An arginine on a helix of the target, adenylyl-sulfate kinase from Actinomycetes, puts a positive charge right beside a patch of leucines and alanines. The binder that meets this surface is a nanobody, numbered sequentially along its chain rather than by an antibody scheme. All structures and binding outcomes here are computer predictions, not measurements.

Target sequence: MLIAFAGLPGTGKSTLARLVARRLPAAYLRVDAAEAGLIEAGLAAGPAGVGAAGYLVTGRLAGSCLDAGVAVVADAVNPVAEAREGWRRIAAAKGVPLLFVEVTCSDTALHRRRVEARETDLPVLPVPSWQQVVEREYEPWEGDRLVIDNIGAPEPQVERILAAASSPR

Starting nanobody: EVKLVESGGGLVQPGGSLRLSCAASGSGSNMVLMGWYRQTPGKQRDLVADILLGILTDYGDSVKGRFTISRDNTKNTVYLQMNSLKPEDTAVYYCYGVNPRLKEYWGQGTQVTVSS

In silico complex, binder last:
């Protein structure tokens, strides 16, 4: 089972992803953590290209987990079709079900507060401003996904995701 | 426009060697990942080898120990050294690359034929 999260910074995507991974259980893989590791190791030449490398490294780790029979929760923005298609190819190559979970926050004031209150556990990565989040490229979705509007308590949303994971489409 | 151009294919006897090269050119052709897939008629393309950030290599199981991938980042060029070639290595070899925005690019393919 591969569960791939998507959504802008500040939607609460990572909170939901960690909770879901704990409940399955699943390996919780963050593209941001891969990017931070590449920068800390001196393998990334700067901000340009770091995001793409993080997806590729995380994808290889996901494939290894799936080969070992370990379910995976992948935590990323997934802003463009190419990023989203990468997870489809991994799931297909490993012969496992795939669930996309797109996390949104329809309460703009709440979304802004979450972005502006964010603390980082990955200090080598820039923390986006609210304007950067608003202006960020995020392509419209094509194809099936579970959409979670994360404007309330997380527990009901976690239960929706777990229910969908038991009957992936 | 990004272009990937393969060279170095051809006919070789079993046990022989070939070296493929693939040059990336055009606006936006700076690749974070470059590599090679191969395809036999009626089958899907299979990973042969790739190289991420010019240093992190991966190989298909059937070519490990016989093939070596390398990259010259200054020339935006990836190379595949193919040693101890077998008839089973006969395929069209496609160069591919992934740019910093995760866009994928493919070459036109070069034929490798291993036959006595």
């Amino acid at each position: 089972m591969l569960i791939a999260f998507a959504g802008l910074p500040g939607t609460g995507k990572s909170t939901l992803a960690r909770l879901v991974a704990r409940r399955l259980p699943a390996a919780y893989l963050r593209v941001d953590a891969a990017e931070a590791g590449l920068i800390e190791a001196g393998l990334a030449a700067g901000p340009a290209g770091v995001g793409a490398a993080g997806y590729l490294v995380t994808g290889r780790l996901a494939g290894s987990c799936l080969d070992a029979g370990v379910a995976v929760v992948a935590d990323a923005v997934n802003p463009v079709a190419e990023a989203r298609e990468g997870w489809r190819r991994i799931a297909a190559a490993k012969g496992v079900p795939l669930l996309f979970v797109e996390v949104t926050c329809s309460d703009t004031a709440l979304h802004r507060r979450r972005v502006e209150a964010r603390e980082t556990d990955l200090p080598v990565l820039p923390v986006p401003s609210w304007q950067q989040v608003v202006e960020r490229e995020y392509e419209p979705w094509e194809g099936d996904r579970l959409v979670i509007d994360n404007i309330g308590a997380p527990e009901p949303q976690v239960e929706r995701i777990l229910a969908a994971a038991s009957s992936p489409r | 426009e990004v272009k990937l151009v393969e060279s170095g294919g051809g006919l070789v006897q079993p046990g022989g060697s070939l070296r493929l090269s693939c040059a990336a050119s055009g606006s936006g052709s700076n690749m974070v990942l470059m590599g090679w897939y191969r395809q036999t008629p009626g089958k899907q393309r299979d990973l042969v080898a790739d190289i991420l950030l010019g240093i992190l290599t991966d190989y298909g199981d059937s070519v490990k120990g016989r093939f070596t991938i390398s990259r010259d980042n200054t020339k935006n060029t990836v190379y595949l050294q193919m040693n101890s070639l077998k008839p089973e290595d006969t395929a069209v070899y496609y160069c591919y690359g992934v740019n910093p925005r995760l866009k994928e690019y493919w070459g036109q393919g070069t034929q490798v034929t291993v036959s006595s």

That arginine is the target's Arg60, and it forms a salt bridge with the nanobody's Asp50. Next to it, target Leu56 is covered by the nanobody's Leu33 (CDR1), Leu52 (CDR2) and Leu102 (CDR3). CDR2 also reaches target Leu38, Leu43 and Ala53, while in CDR3, Arg101 pairs with target Glu137 and Glu104 with target Arg89. Each variant is built on, and compared with, the best design so far, which I call the template.

## Variant 1: p.Leu33Ile

The nanobody's Leu33, in CDR1, rests against target Leu56. With isoleucine there, the variant is predicted to bind far less strongly than the template, and no reliable pose emerges. Isoleucine is just as hydrophobic but branches closer to the backbone, so shape is the likely problem.

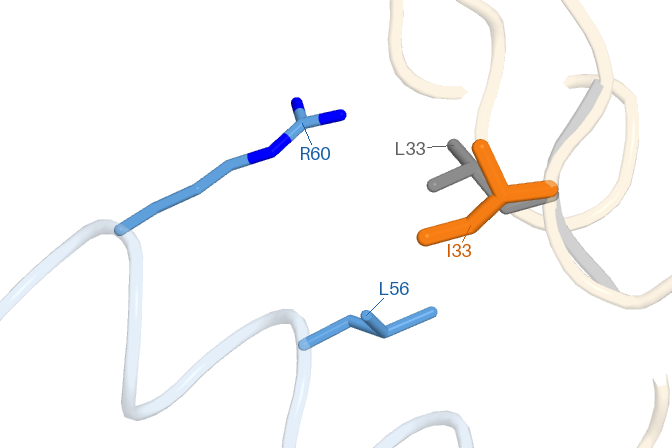
The p.Leu33Ile variant laid onto the template's pose near target Leu56 and Arg60, with the old side chain gray, the new one orange and target residues blue. Dashes in these pictures mark polar contacts in a single prediction; the description keeps to bonds found in a majority of the models.

## Variant 2: p.Leu53Asn

Leu53 in CDR2 lies on the target's Leu38 and Ala53. The change to asparagine badly hurts predicted binding, leaving the nanobody without a convincing placement. The two residues are similar in size, but an amide needs hydrogen-bond partners that these apolar side chains cannot offer.

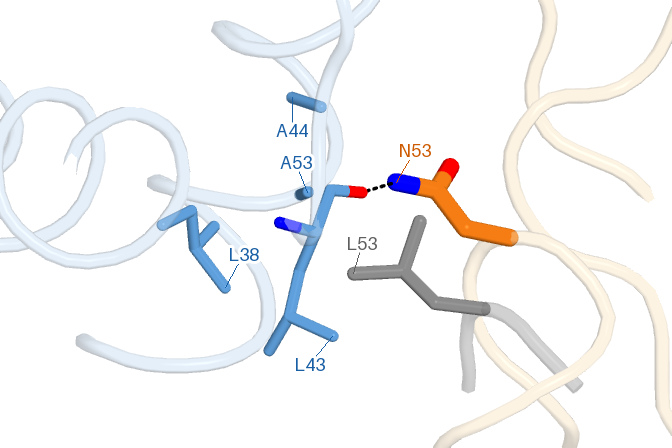
p.Leu53Asn with target Leu38, Leu43, Ala44 and Ala53.

## Variant 3: p.Leu53Gly

This swap removes the side chain that covers target Leu38 and Ala53. Grafting it onto the template greatly loosens the modelled grip, and the pose is again uncertain. Together with the asparagine result, this suggests that the spot needs filling with hydrocarbon.

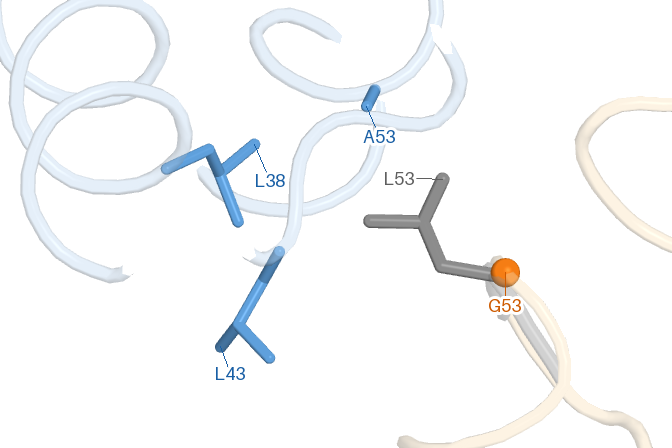
p.Leu53Gly with target Leu38, Leu43 and Ala53.

## Variant 4: p.Leu52Ile

The nanobody's Leu52, also in CDR2, leans on target Leu56. Engineered into the template, isoleucine tightens predicted binding. Ile52 keeps that contact and adds target Ala53 and Arg60, while the nanobody's Val32 settles onto Ala53 too. Earlier branching probably fits this stretch of helix more snugly. This variant becomes the template.

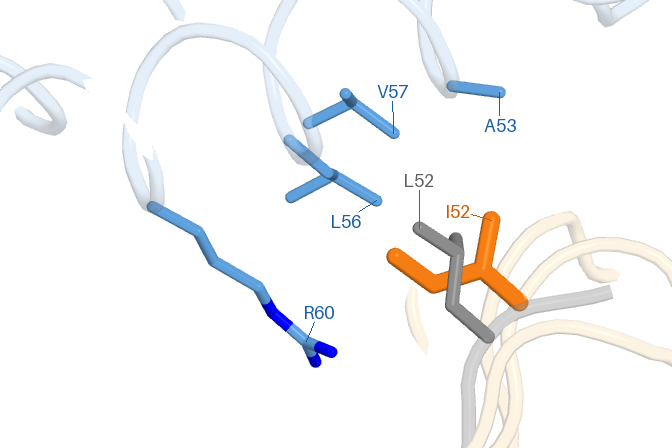
p.Leu52Ile with target Ala53, Leu56, Val57 and Arg60.

## Variant 5: p.Arg101Lys + p.Leu102Ile

In CDR3, Arg101 pairs with target Glu137, and Leu102 nestles among target Ala52, Tyr55, Leu56, Glu82 and Ala83. Predicted affinity goes down. Lys101 loses the salt bridge and only grazes target Val80, and Ile102 no longer reaches Leu56, although the nanobody's Asp58 now leans on Arg60. Both new side chains have less reach, and either could be responsible.

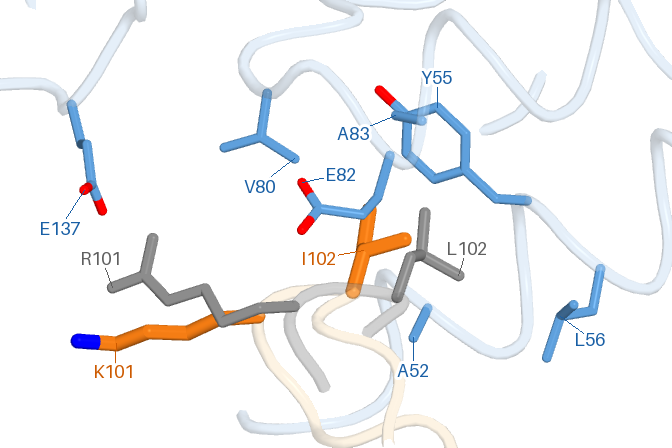
p.Arg101Lys + p.Leu102Ile with target Ala52, Tyr55, Leu56, Val80, Glu82, Ala83 and Glu137.

## Variant 6: p.Leu53Ile + p.Leu102Ile

In this template, the nanobody's Leu53 touches target Leu38, Leu43 and Ala53, and Leu102 fills the pocket by target Tyr55. With both swapped, the computed interaction is severely undermined and has no dependable pose. Hydrophobicity is conserved, which points to shape, though the blame cannot be divided.

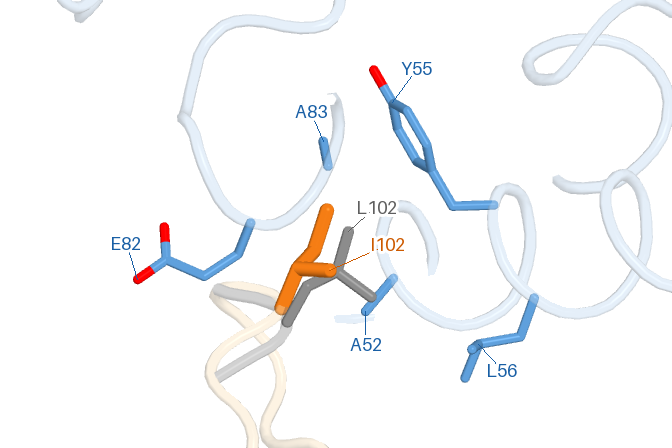
The p.Leu102Ile swap with target Ala52, Tyr55, Leu56, Glu82 and Ala83.

## Variant 7: p.Ile52Arg + p.Pro100Leu

Ile52 contacts target Ala53, Leu56 and Arg60, while Pro100 in CDR3 sits on target Gly49. This variant seems, in the prediction, to bind much more weakly than the template, and it cannot be placed with confidence. Arg52 would bring positive charge close to Arg60, and losing the proline may relax CDR3; either could do the damage.

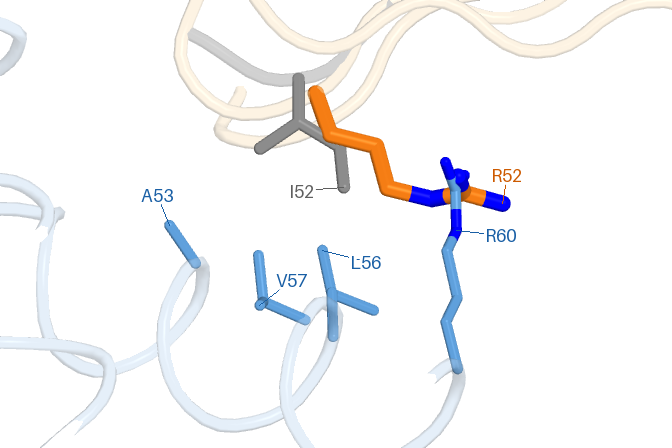
The variant carrying p.Ile52Arg, laid onto the template's pose near target Ala53, Leu56, Val57 and Arg60.

## Variant 8: p.Asp58Trp + p.Pro100Tyr

Asp58 in CDR2 only brushes target Arg60, and Pro100 meets target Gly49. The double change hurts predicted binding. Trp58 lies against Arg60 and Tyr100 stays on Gly49, but Ile52 loses Arg60, and Leu102 loses target Leu56 and Glu82. One or both large rings may be nudging the nanobody out of its seat.

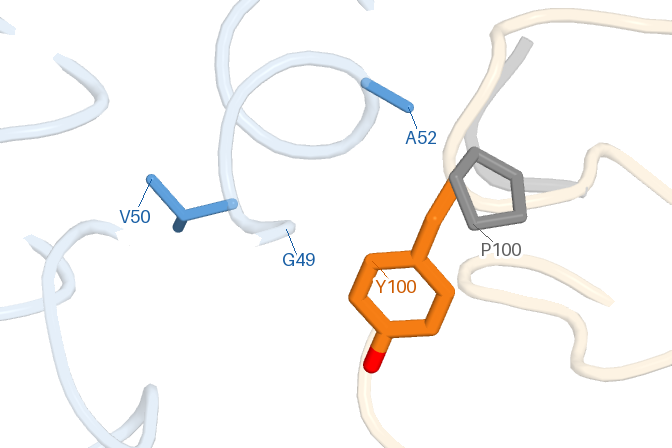
The p.Pro100Tyr swap with target Gly49, Val50 and Ala52.

## Variant 9: p.Leu53Ile + p.Lys103Tyr

The nanobody's Leu53 spans target Leu38, Leu43 and Ala53, and Lys103 in CDR3 rests on target Glu82. Grafting in this pair loosens the predicted grip. Ile53 retains only Leu43, Tyr103 stays on Glu82, and Pro100 gains a backbone-to-backbone hydrogen bond with target Ala52. Poorer packing at position 53 is a plausible cause, as is removing a positive charge beside a glutamate.

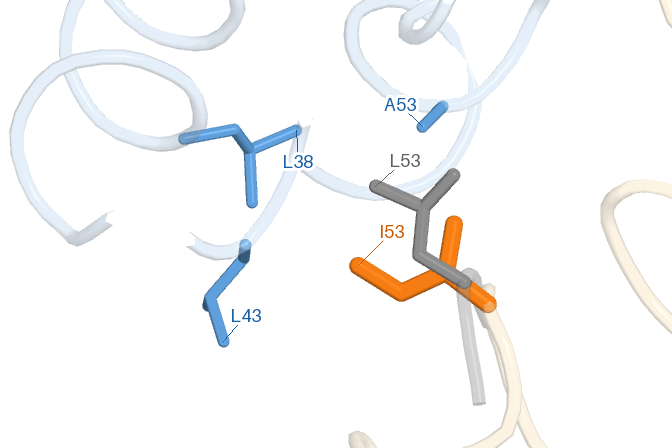
The p.Leu53Ile swap with target Leu38, Leu43 and Ala53.

## Variant 10: p.Leu33Lys + p.Asp50Arg

Leu33 covers target Leu56, and Asp50 makes the salt bridge to target Arg60. Engineered in together, these swaps sharply weaken modelled binding, and no credible pose remains. Both look costly: one puts a charge on a hydrophobic contact, and the other turns attraction to Arg60 into likely repulsion.

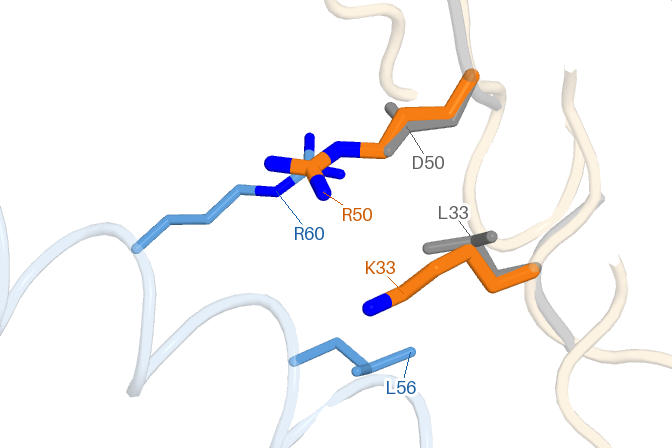
The p.Leu33Lys + p.Asp50Arg variant laid onto the template's pose near target Leu56 and Arg60.

## Variant 11: p.Ile55Thr + p.Leu102Gly

Ile55 in CDR2 touches target Leu43, and Leu102 occupies the pocket by target Tyr55. Computed affinity falls. Thr55 keeps Leu43, but Gly102 merely skims target Ala52, Glu82 and Arg89, and Val32 leaves target Ala53. There are gains: the nanobody's Leu56 meets Leu43, Arg101 meets target Val80, and Pro100 forms a backbone hydrogen bond with Ala52. The emptied pocket probably outweighs them, though the glycine is not tested alone.

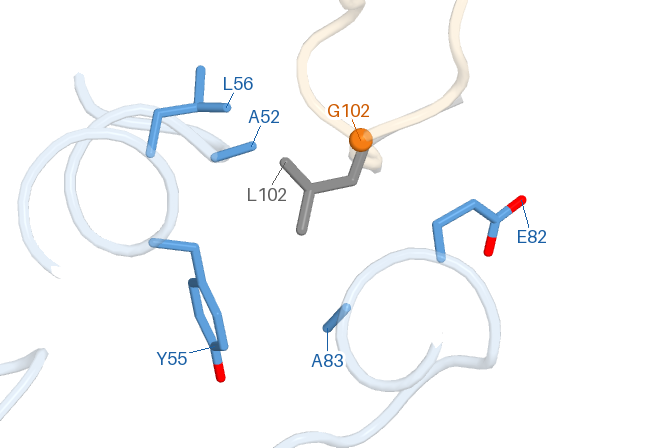
The p.Leu102Gly swap with target Ala52, Tyr55, Leu56, Glu82 and Ala83.

## Variant 12: p.Leu56Ile + p.Leu102Asn

The nanobody's own Leu56, in CDR2, only lightly touches target Leu38, Leu43, Val57 and Arg60, whereas Leu102 sits snugly in its pocket. These swaps heavily undermine the predicted interaction, leaving the pose unresolved. I suspect the amide in a largely apolar pocket, but Ile56 may contribute.

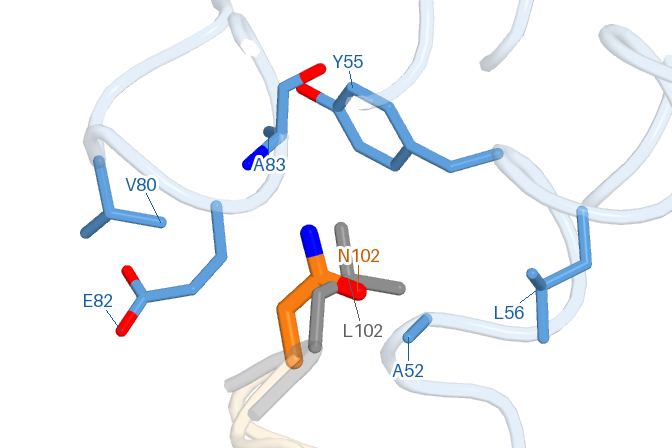
The p.Leu102Asn swap with target Ala52, Tyr55, Leu56, Val80, Glu82 and Ala83.

## Variant 13: p.Val32Leu + p.Asp58Phe

Val32 in CDR1 contacts target Gly49, Ala52 and Ala53, and Asp58 just reaches target Arg60. The variant is predicted to bind about as strongly as the template. Leu32 trades Gly49 for target Leu56, and Phe58 lies against Arg60 while Ile52 loses touch with it. Gains and losses may simply cancel, and the template stays as it is.

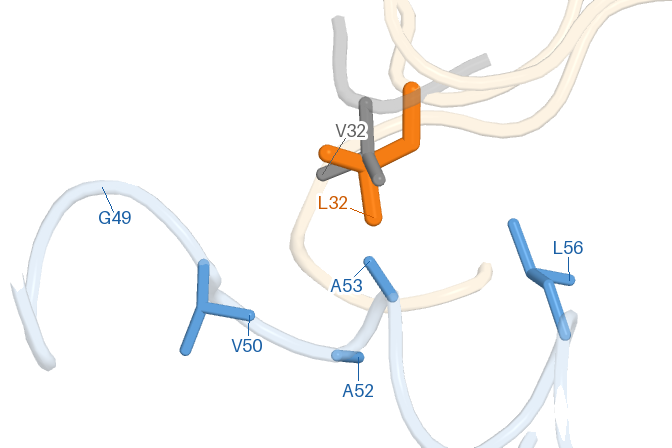
The p.Val32Leu swap with target Gly49, Val50, Ala52, Ala53 and Leu56.

## Variant 14: p.Ile55Lys

The nanobody's Ile55 sits against Leu43 in a target loop. The change to lysine helps predicted binding. Lys55 preserves that contact and hydrogen-bonds to the backbone of target Gly42, and the nanobody's Leu56 closes on Leu43 as well. The position seems to suit a hydrocarbon stem with a polar tip. This variant, which retains Ile52, is the new template.

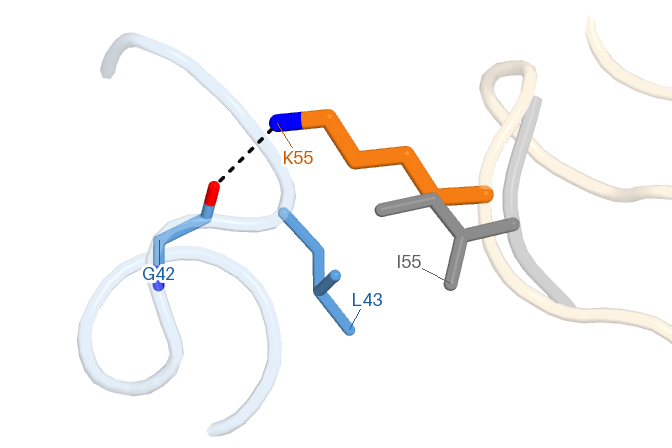
p.Ile55Lys with target Gly42 and Leu43.

## Variant 15: p.Leu53Pro + p.Lys55Phe

Here the nanobody's Leu53 lies on target Ala53, and Lys55 engages target Gly42 and Leu43. Grafting on both swaps greatly loosens the modelled grip, with no trustworthy pose. Proline may distort CDR2, and phenylalanine has no side-chain donor for the bond to Gly42; their effects cannot be separated.

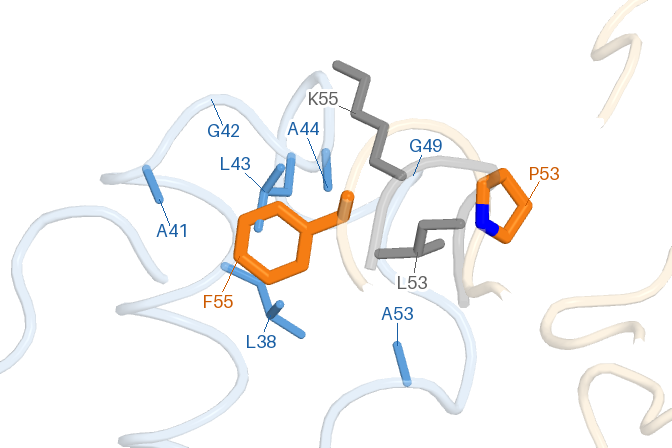
The p.Leu53Pro + p.Lys55Phe variant laid onto the template's pose near target Leu38, Ala41, Gly42, Leu43, Ala44, Gly49 and Ala53.

## Variant 16: p.Leu102Val

Leu102 still contacts target Ala52, Tyr55, Leu56, Glu82 and Ala83. Engineered into the template, valine weakens predicted binding drastically, and the pose becomes uncertain. This lone swap shows that position 102 matters in its own right, probably through leucine's reach and shape. Size cannot be the whole story, since the glycine-containing variant kept a pose.

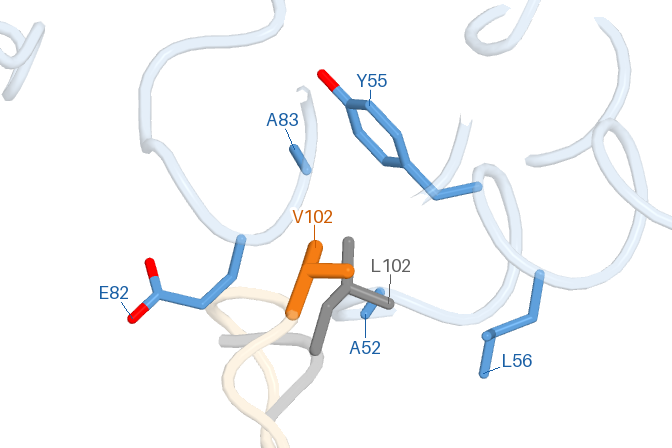
p.Leu102Val with target Ala52, Tyr55, Leu56, Glu82 and Ala83.

## Variant 17: p.Lys55Glu + p.Asp58Phe

Lys55 bonds to target Gly42 and touches Leu43, and in this template Asp58 forms a salt bridge with target Arg60. Predicted affinity goes up. Glu55 keeps Leu43 without the hydrogen bond, and Phe58 rests on Arg60, an arrangement that can favor a ring against the arginine's flat, charged end. With those polar bonds lost, the contacts do not fully explain the gain, and neither swap can claim it alone. Both enter the template.

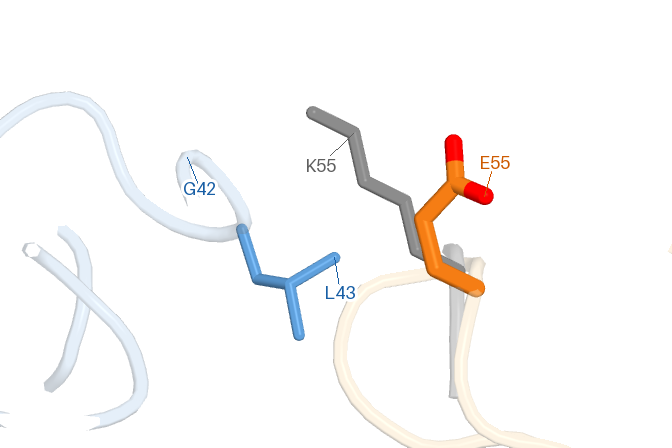
The p.Lys55Glu swap with target Gly42 and Leu43.

## Variant 18: p.Asp50Glu

The nanobody's Asp50 remains paired with target Arg60. With glutamate in its place, the computed interaction is undermined. The salt bridge survives, but the nanobody's Val98 loses contact with target Leu56. The extra methylene may preserve the charge pair at the expense of nearby packing.

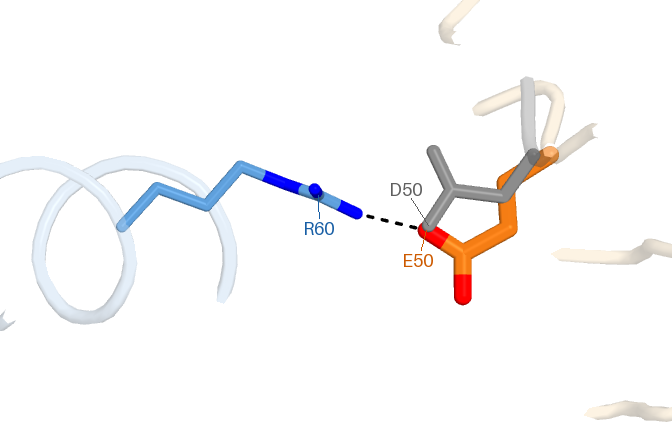
p.Asp50Glu with target Arg60.

## What this target wants

The best design is variant 17, which differs from the start by p.Leu52Ile + p.Ile55Glu + p.Asp58Phe. It is predicted to bind far better than the starting nanobody, with moderate confidence in the modelled interface.

Final nanobody: EVKLVESGGGLVQPGGSLRLSCAASGSGSNMVLMGWYRQTPGKQRDLVADIILGELTFYGDSVKGRFTISRDNTKNTVYLQMNSLKPEDTAVYYCYGVNPRLKEYWGQGTQVTVSS

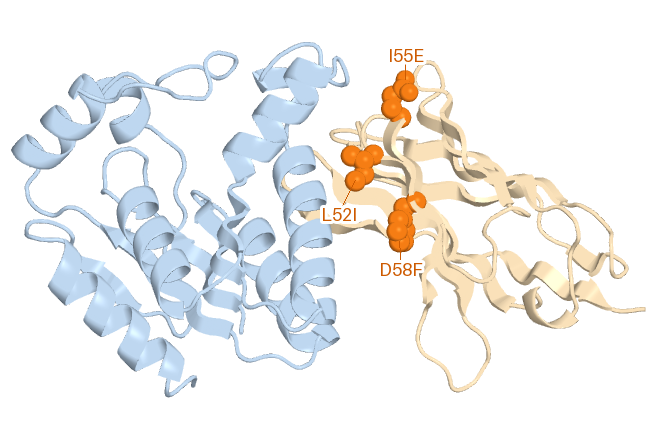
The whole final complex, with the target pale blue, the nanobody pale orange and side chains that differ from the start as orange spheres.

The predictions favor a closely fitted hydrophobic center. On the nanobody, that means Leu33 against target Leu56, Leu53 against target Leu38 and Ala53, and Leu102 in the pocket by target Tyr55. Isoleucine is preferred to leucine at position 52, and Val32 and Val98 complete the cover over target Leu56.

Around that center, they favor a short acid at nanobody position 50 for target Arg60, and they accommodate phenylalanine at 58 against the same arginine. Position 55 does well with a flexible stem on target Leu43 and a charged tip, either lysine or, alongside Phe58, glutamate. The best design also keeps Arg101 paired with target Glu137 and Glu139, and Glu104 with target Arg89, though neither is tested alone.

The clearest thing to avoid is replacing the nanobody's leucines at 33, 53 and 102, even with similar hydrophobic residues. On the weaker evidence of paired swaps, the predictions also disfavor positive charge facing target Arg60 and bulky replacements for the nanobody's Pro100.